# Designing a minibinder for a Pseudomonas plasmid mobilization protein

The target is a plasmid mobilization protein from Pseudomonas.

Target sequence: MSRRLETNKYKHRQISLRMSLAQRAELQQKADLAGLSLNAYVLAATQRSQVTGVNNEQTRELKQLNSWLNRINSNLNMIAKVCNYKKDKVDLLLVNICLSKIKAHVENVAKEYQQ

Starting binder sequence: SRRIIIIQAQMASTIQQIYVLKYLIEEFEDDDDDDDDDDFKKLLKTLQKDLKDLKKELKNIKNQ

The two are predicted to dock like this:
């Protein structure tokens, strides 16, 4: 007879999670809003989540991508604000073409992560 | 690979940002209000460094 837990048991397994009172209240509120017990909510949330340590290289790439996207957004906002402020001095067609090309390149990056 | 395609797209975006900033800096060069010009010049230097870093990263990946 195997001594592995899986062979003799169709019982559910139990784990203990240590958390603060504030963490417990927030988790319970989320479960209530979802219409689930606390146990069911935690299990459902983990099934939709990926373990962050499973692919350290991909996690790092996603963080770098988010940082890059934030910087692009900030740069485009700054350019747009100045061009709106000084639009009499600016070739808006030229700027809009350049901004469209930048957006297209951003979209190409996003498509690579969807594949 | 995906990483190469992403870096190449990042480089292309950075090149376009550099192009727009150089155009804007030149258009505002003789403007009495220098505050926007200084911000654009600082960003241009950052983007030029970013492009250099991306080229280096691309070379390193292609050596793998």
């Amino acid at each position: 007879m195997s001594r592995r837990l899986e062979t003799n048991k169709y019982k559910h397994r139990q784990i203990s999670l240590r958390m603060s009172l504030a963490q417990r209240a927030e988790l319970q509120q989320k479960a209530d809003l979802a219409g689930l017990s606390l146990n069911a909510y935690v299990l459902a949330a983990t099934q939709r989540s990926q373990v962050t340590g499973v692919n350290n290289e991909q996690t790092r790439e996603l963080k770098q991508l988010n940082s890059w996207l934030n910087r692009i957004n900030s740069n485009l906002n700054m350019i747009a604000k100045v061009c709106n402020y000084k639009k009499d001095k600016v070739d808006l067609l030229l700027v809009n073409i350049c901004l469209s090309k930048i957006k297209a390149h951003v979209e190409n990056v996003a498509k690579e992560y969807q594949q | 690979s995906r990483r190469i395609i992403i870096i190449q797209a990042q480089m292309a975006s950075t090149i376009q940002q550099i192009y727009v900033l150089k155009y804007l800096i030149e258009e505002f060069e003789d403007d009495d209000d220098d505050d926007d010009d200084d911000d654009f010049k600082k960003l241009l230097k950052t983007l030029q460094k970013d492009l250099k870093d991306l080229k280096k990263e691309l070379k390193n990946i292609k050596n793998q």

All structures and binding effects described here are computed predictions, not laboratory measurements.

## The first helix and the loop

The first design makes the replacement Ser13Asn in the binder's first helix, where serine rests against the target's Trp68. The variant shows poorer predicted binding. Asparagine adds contact with target His105 and a hydrogen bond to the backbone of Ile102, but these may not repay the cost of burying a larger polar group. The starting sequence remains the template, the best design so far and the basis for the next.

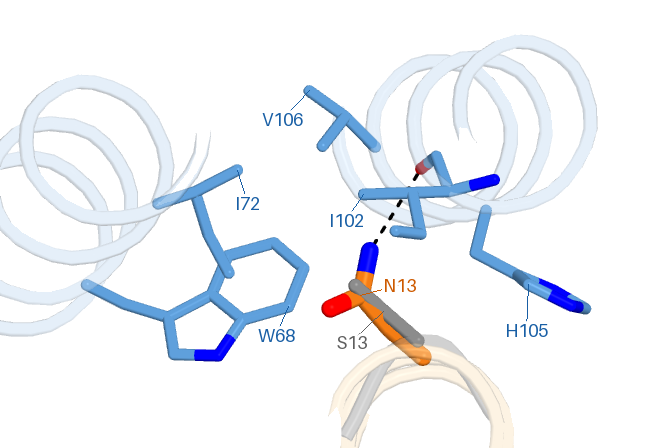
Ser13Asn, with the old side chain in gray, the new one in orange, and target residues including Trp68, Ile102 and His105 in blue. Only one of the repeated predictions is pictured each time, with dashes for its possible hydrogen bonds; the text follows the consensus of the predictions, so the two can differ.

Asp31Tyr changes a loop aspartate that forms salt bridges with target Lys86 and Lys89. With it in place, predicted binding stays about level, and the template is kept. Tyrosine hydrogen-bonds to Lys89 while the binder's Asp36 pairs with Lys86, so a nearby acid may cover for the lost charge.

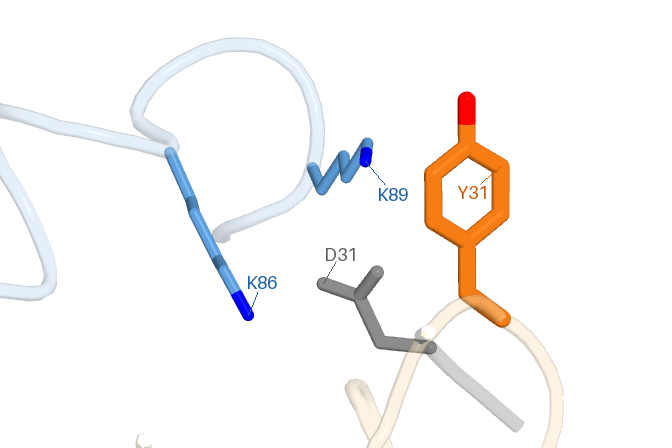
Asp31Tyr beside target Lys86 and Lys89.

Ser13Ala removes the hydroxyl from the serine next to target Trp68. The predicted verdict on binding is favorable, and Ala13 enters the template. Alanine touches the same tryptophan and adds no new partner. It probably helps because it favors a helix and leaves no polar group to satisfy in hydrophobic surroundings.

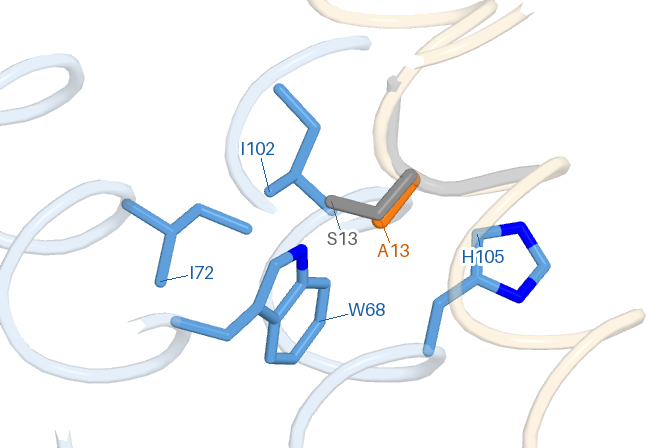
Ser13Ala among target Trp68, Ile72, Ile102 and His105.

Arg2Asn+Leu21Lys alters first-helix residues that touch target Glu112 and Ile79, respectively. Built from the new template, it is predicted to be by far the weaker binder, and it cannot be placed reliably on the target. Putting a charge against hydrophobic Ile79 is a plausible cause, although neither replacement is tested alone.

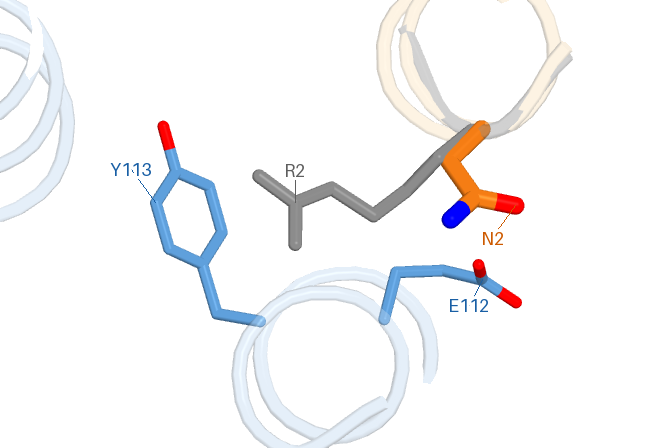
Arg2Asn, laid onto the earlier design's pose, near target Glu112 and Tyr113.

## Around the target's Met78 and Val90

Asp39Leu replaces a second-helix residue that only grazes target Met78. The modelled complex is about as stable as before, so the template stands. Leucine settles against Met78 and binder Asp36 gains a salt bridge to target Lys86, a reminder that added contacts need not improve a design.

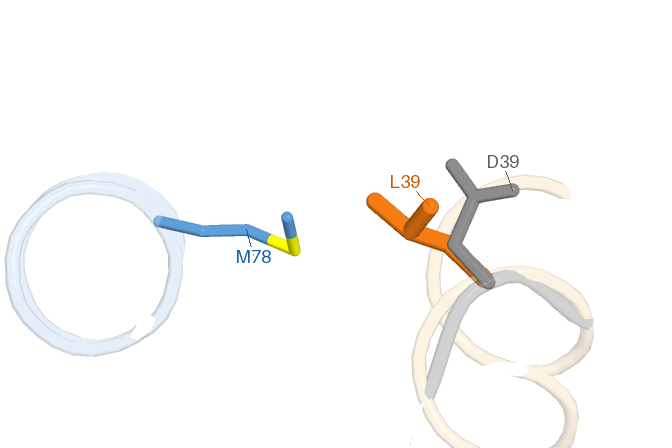
Asp39Leu next to target Met78.

Tyr23Phe removes a hydroxyl from the first helix, where tyrosine hydrogen-bonds to the backbone of target Asp91 and lies against Leu94 and Val95. The variant shows much poorer predicted binding. Phenylalanine keeps only Leu94, while binder Val20 and Asp36 lose touch with target Val95 and Val82, respectively. The hydrogen bond likely holds the ring, and this end of the helix, in position.

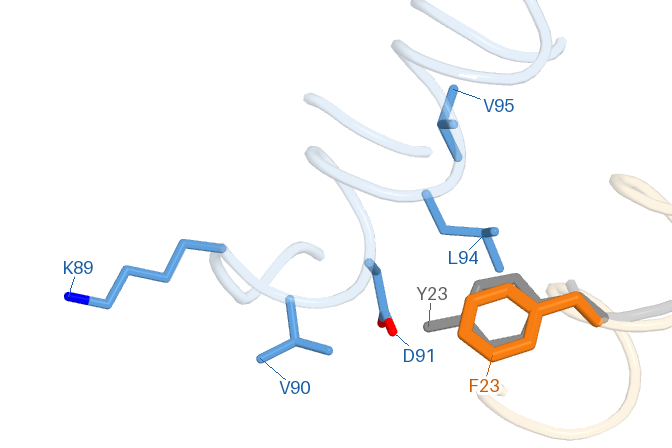
Tyr23Phe with target Asp91, Leu94 and Val95.

Gln17His+Phe28Trp also changes the first helix. Gln17 hydrogen-bonds to target Asn75 and touches Ile102, while Phe28 sits among target Val82, Lys86 and Val90. With the pair in place, predicted binding falls. Histidine keeps both neighbors but loses the hydrogen bond, and tryptophan adds target Cys83. Either the missing bond or the bulkier ring could be responsible.

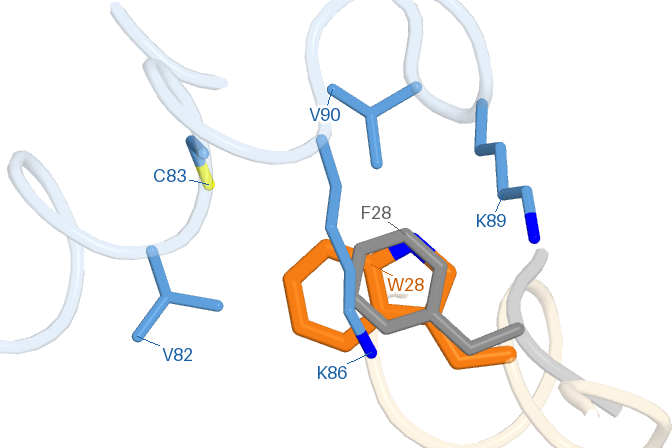
Phe28Trp among target Val82, Cys83, Lys86 and Val90.

## The Trp68 region and the start of the second helix

Ala13His puts a polar ring where the template's alanine meets target Trp68. The predicted verdict is strongly unfavorable. No dependable bound arrangement emerges, so there are no new contacts to read, but histidine is probably too large and polar for this spot.

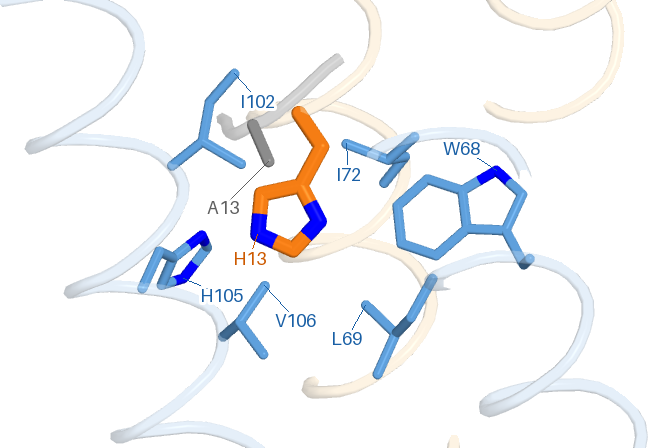
Ala13His with target Trp68, Leu69, Ile72, Ile102 and His105.

Asp37Thr changes a residue early in the second helix that has no lasting contact with the target. This design is predicted to be the stronger binder and becomes the template. Threonine also stays clear of the target, though binder Phe40 now reaches target Ile79. The effect is presumably indirect: removing a charge from a long run of aspartates may ease repulsion within the binder.

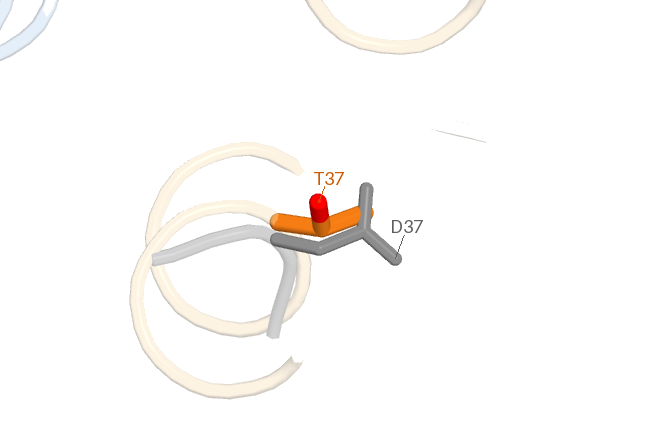
Asp37Thr, with no target residue near enough to draw.

Ala13Trp exchanges the methyl group beside target Trp68 for the largest side chain. It is predicted to destabilize the complex greatly. Tryptophan reaches target Leu65, Leu69, Ile72, Val106 and Val109 and hydrogen-bonds to His105, yet binder Arg2, Ile5 and Ile6 all let go of target Glu112. The ring seems to act as a wedge, gaining local contacts while displacing the start of the helix.

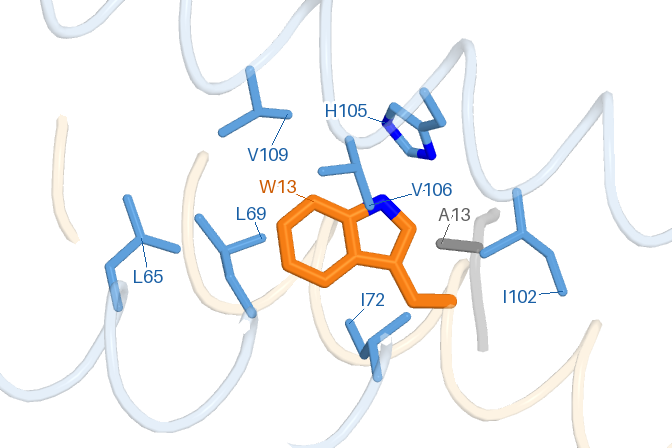
Ala13Trp among target Leu65, Leu69, Ile72, His105 and Val109.

## The flanks of the interface

Arg2Val+Ala12Gly shortens two first-helix residues. Arg2 lies along target Glu112 and hydrogen-bonds to the backbone of Gln115, and Ala12 touches target His105. The variant shows far poorer predicted binding. Valine hardly reaches Glu112, and glycine hardly reaches His105. Lost contact and glycine's tendency to loosen helices may both contribute.

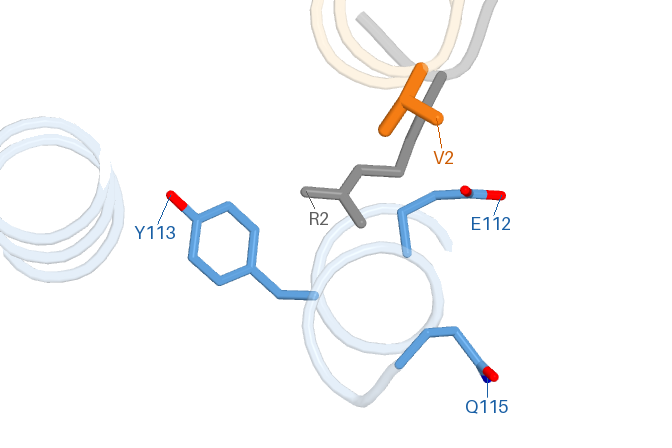
Arg2Val near target Glu112, Tyr113 and Gln115.

Glu27Tyr+Asp50Trp trades two acids for aromatic rings. Glu27, in the first helix, just brushes target Lys89, while Asp50, in the second, forms a salt bridge with target Arg71. With both replacements in place, predicted binding falls steeply, and the binder's position becomes uncertain. Swapping the charge pair for a bulky ring is a likely cause, though the tyrosine may share the blame.

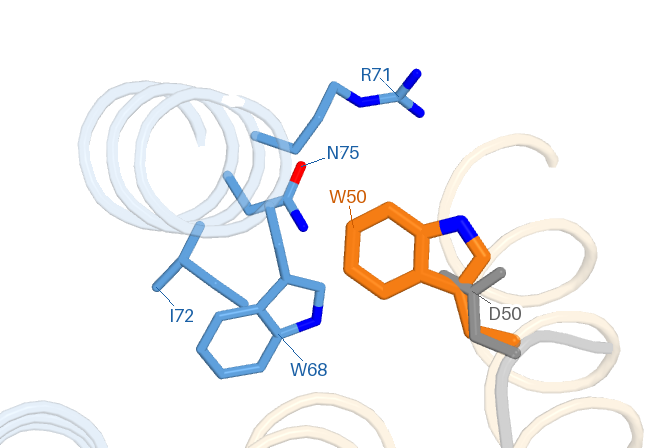
Asp50Trp with target Trp68, Arg71, Ile72 and Asn75.

Glu27Ile+Leu43Val changes the same glutamate and a second-helix leucine that rests on target Asn75 and Met78. The predicted verdict is neutral, and neither replacement is kept. Isoleucine picks up target Val90, while the shorter valine retains only Met78, so a gain and a loss may cancel.

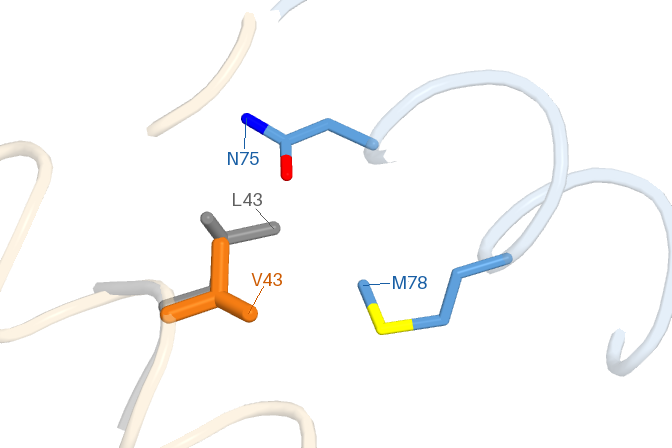
Leu43Val beside target Asn75 and Met78.

Asp33Ser replaces a loop residue with no persistent target partner. The design is predicted to be neither clearly stronger nor weaker than the template, which stays. Serine finds no partner either, and the result suggests that removing charge from the acidic stretch does not help at every position.

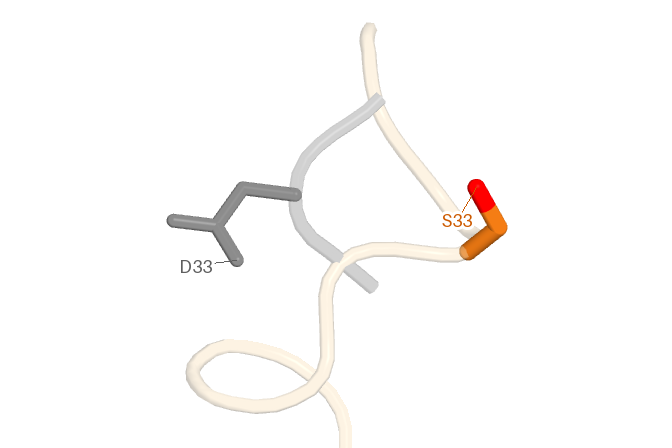
Asp33Ser, with the old binder laid onto the new pose and no target residue close enough to show.

Arg3Met replaces an arginine near the binder's amino terminus that skims target Glu61. It leaves the modelled stability of the complex essentially unchanged and is not adopted. Methionine does not engage the target, and so light a contact probably contributes little to this template.

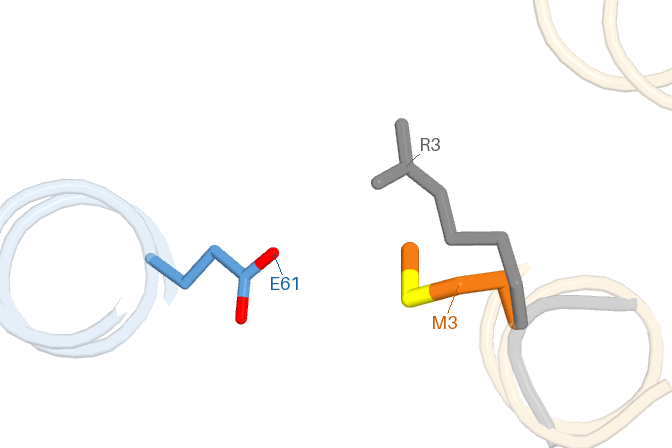
Arg3Met near target Glu61.

## From the target's Trp68 to Glu112

Ala13Ser restores the original serine where alanine touches target Trp68. The variant shows poorer predicted binding. Serine contacts target His105 as well as Trp68, but its hydroxyl again appears to cost more than it returns.

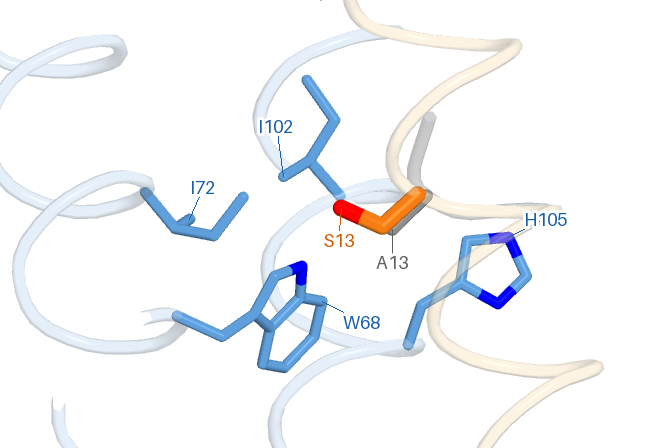
Ala13Ser among target Trp68, Ile72, Ile102 and His105.

Ala13Ser+Glu27Ile combines that reversion beside target Trp68 with replacement of the glutamate that brushes target Lys89. With both in place, predicted binding falls. Serine still meets Trp68, and isoleucine now leans on Lys89. Serine is the likelier cause, since it gives a similar result alone.

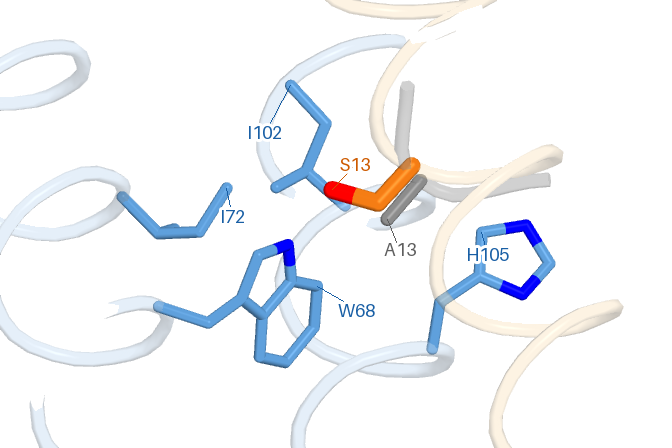
Ala13Ser in the paired design, with target Trp68, Ile72, Ile102 and His105.

Gln10Leu+Leu43Met changes both helices. Gln10 lies against target Trp68, and Leu43 against target Asn75 and Met78. The predicted verdict is favorable, and both replacements join the template. Leucine spans target Trp68 and Val109, while methionine keeps its predecessor's partners. Elsewhere, binder Arg3, Leu24 and Phe28 gain contact with target Glu61, Ile79 and Lys89, respectively, and binder Ala13 loses Trp68. A nonpolar residue at position 10 plausibly suits its hydrophobic neighbors, but the credit belongs to the pair.

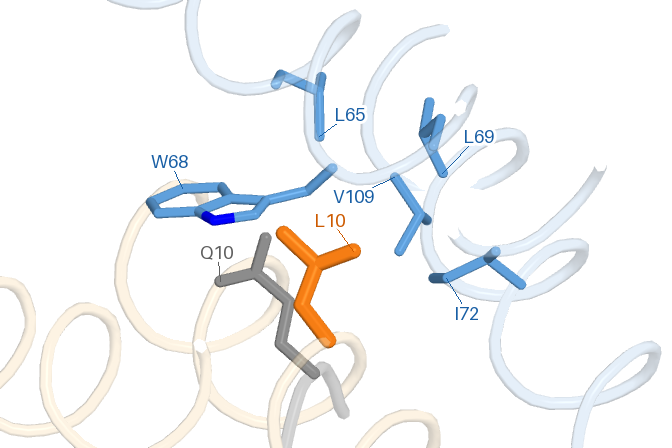
Gln10Leu among target Leu65, Trp68, Leu69, Ile72 and Val109.

Ile5Arg puts a positive charge where a first-helix isoleucine touches target Glu112. The design is predicted to bind about as strongly as the template, which is retained. Arginine forms a salt bridge with Glu112, but binder Arg2 loses its hydrogen bond to the backbone of target Gln115, perhaps offsetting the gain.

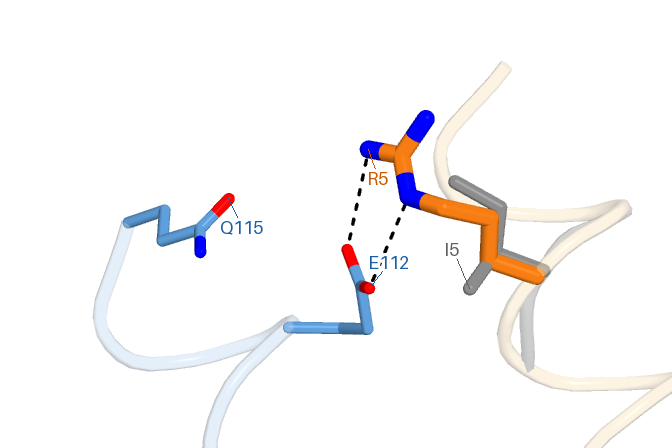
Ile5Arg beside target Glu112 and Gln115.

## The whole interface

The best design overall carries Gln10Leu+Ser13Ala+Asp37Thr+Leu43Met. It is predicted to bind far better than the starting sequence, and its interface is modelled with confidence.

Final binder sequence: SRRIIIIQALMAATIQQIYVLKYLIEEFEDDDDDDDTDDFKKMLKTLQKDLKDLKKELKNIKNQ

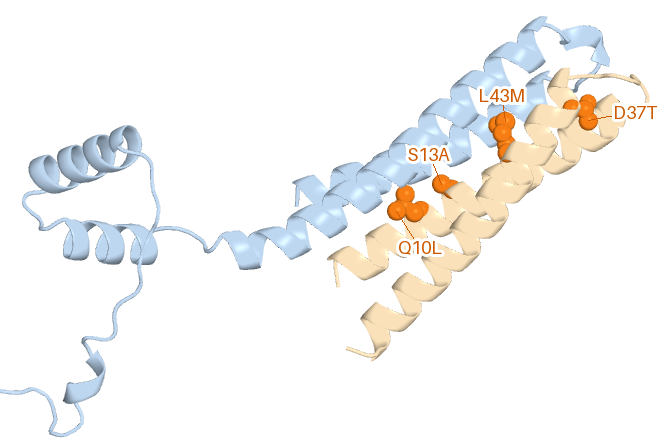
The final complex, with the target in pale blue, the binder in pale orange, and side chains that differ from the start as orange spheres.

Against this target, the predictions favor a largely hydrophobic face spread over both binder helices. Leu10 covers target Trp68 and Val109, while Val20, Leu21, Leu24 and Phe28 line the target surface formed by Ile79, Val82, Cys83, Val90 and Cys98. From the second helix, Phe40 and Met43 cover the target from Asn75 to Val82. Position 13, beside target His105 in the final model, does best small and nonpolar: alanine is preferred to serine and asparagine, and strongly preferred to histidine and tryptophan.

The predictions also favor keeping particular polar groups around that face. The clearest is the hydroxyl of binder Tyr23, bonded to the backbone of target Asp91. Paired replacements give less certain support for Gln17 at target Asn75, Asp50 at target Arg71, and Arg2 at target Glu112 and Gln115. Acids in and near the binder's loop pair with target Lys86 and Lys89, although Asp31 can be replaced, and threonine is preferred to aspartate at position 37. Binder positions 3, 5, 33 and 39 tolerate the replacements tried without benefiting.

The predictions argue against bulk or polarity at binder position 13 and against removing the Tyr23 hydroxyl. More tentatively, they disfavor a charge at position 21 and glycine at position 12. They favor side chains that fit the available space and preserve the surrounding interface over those that simply touch more of the target.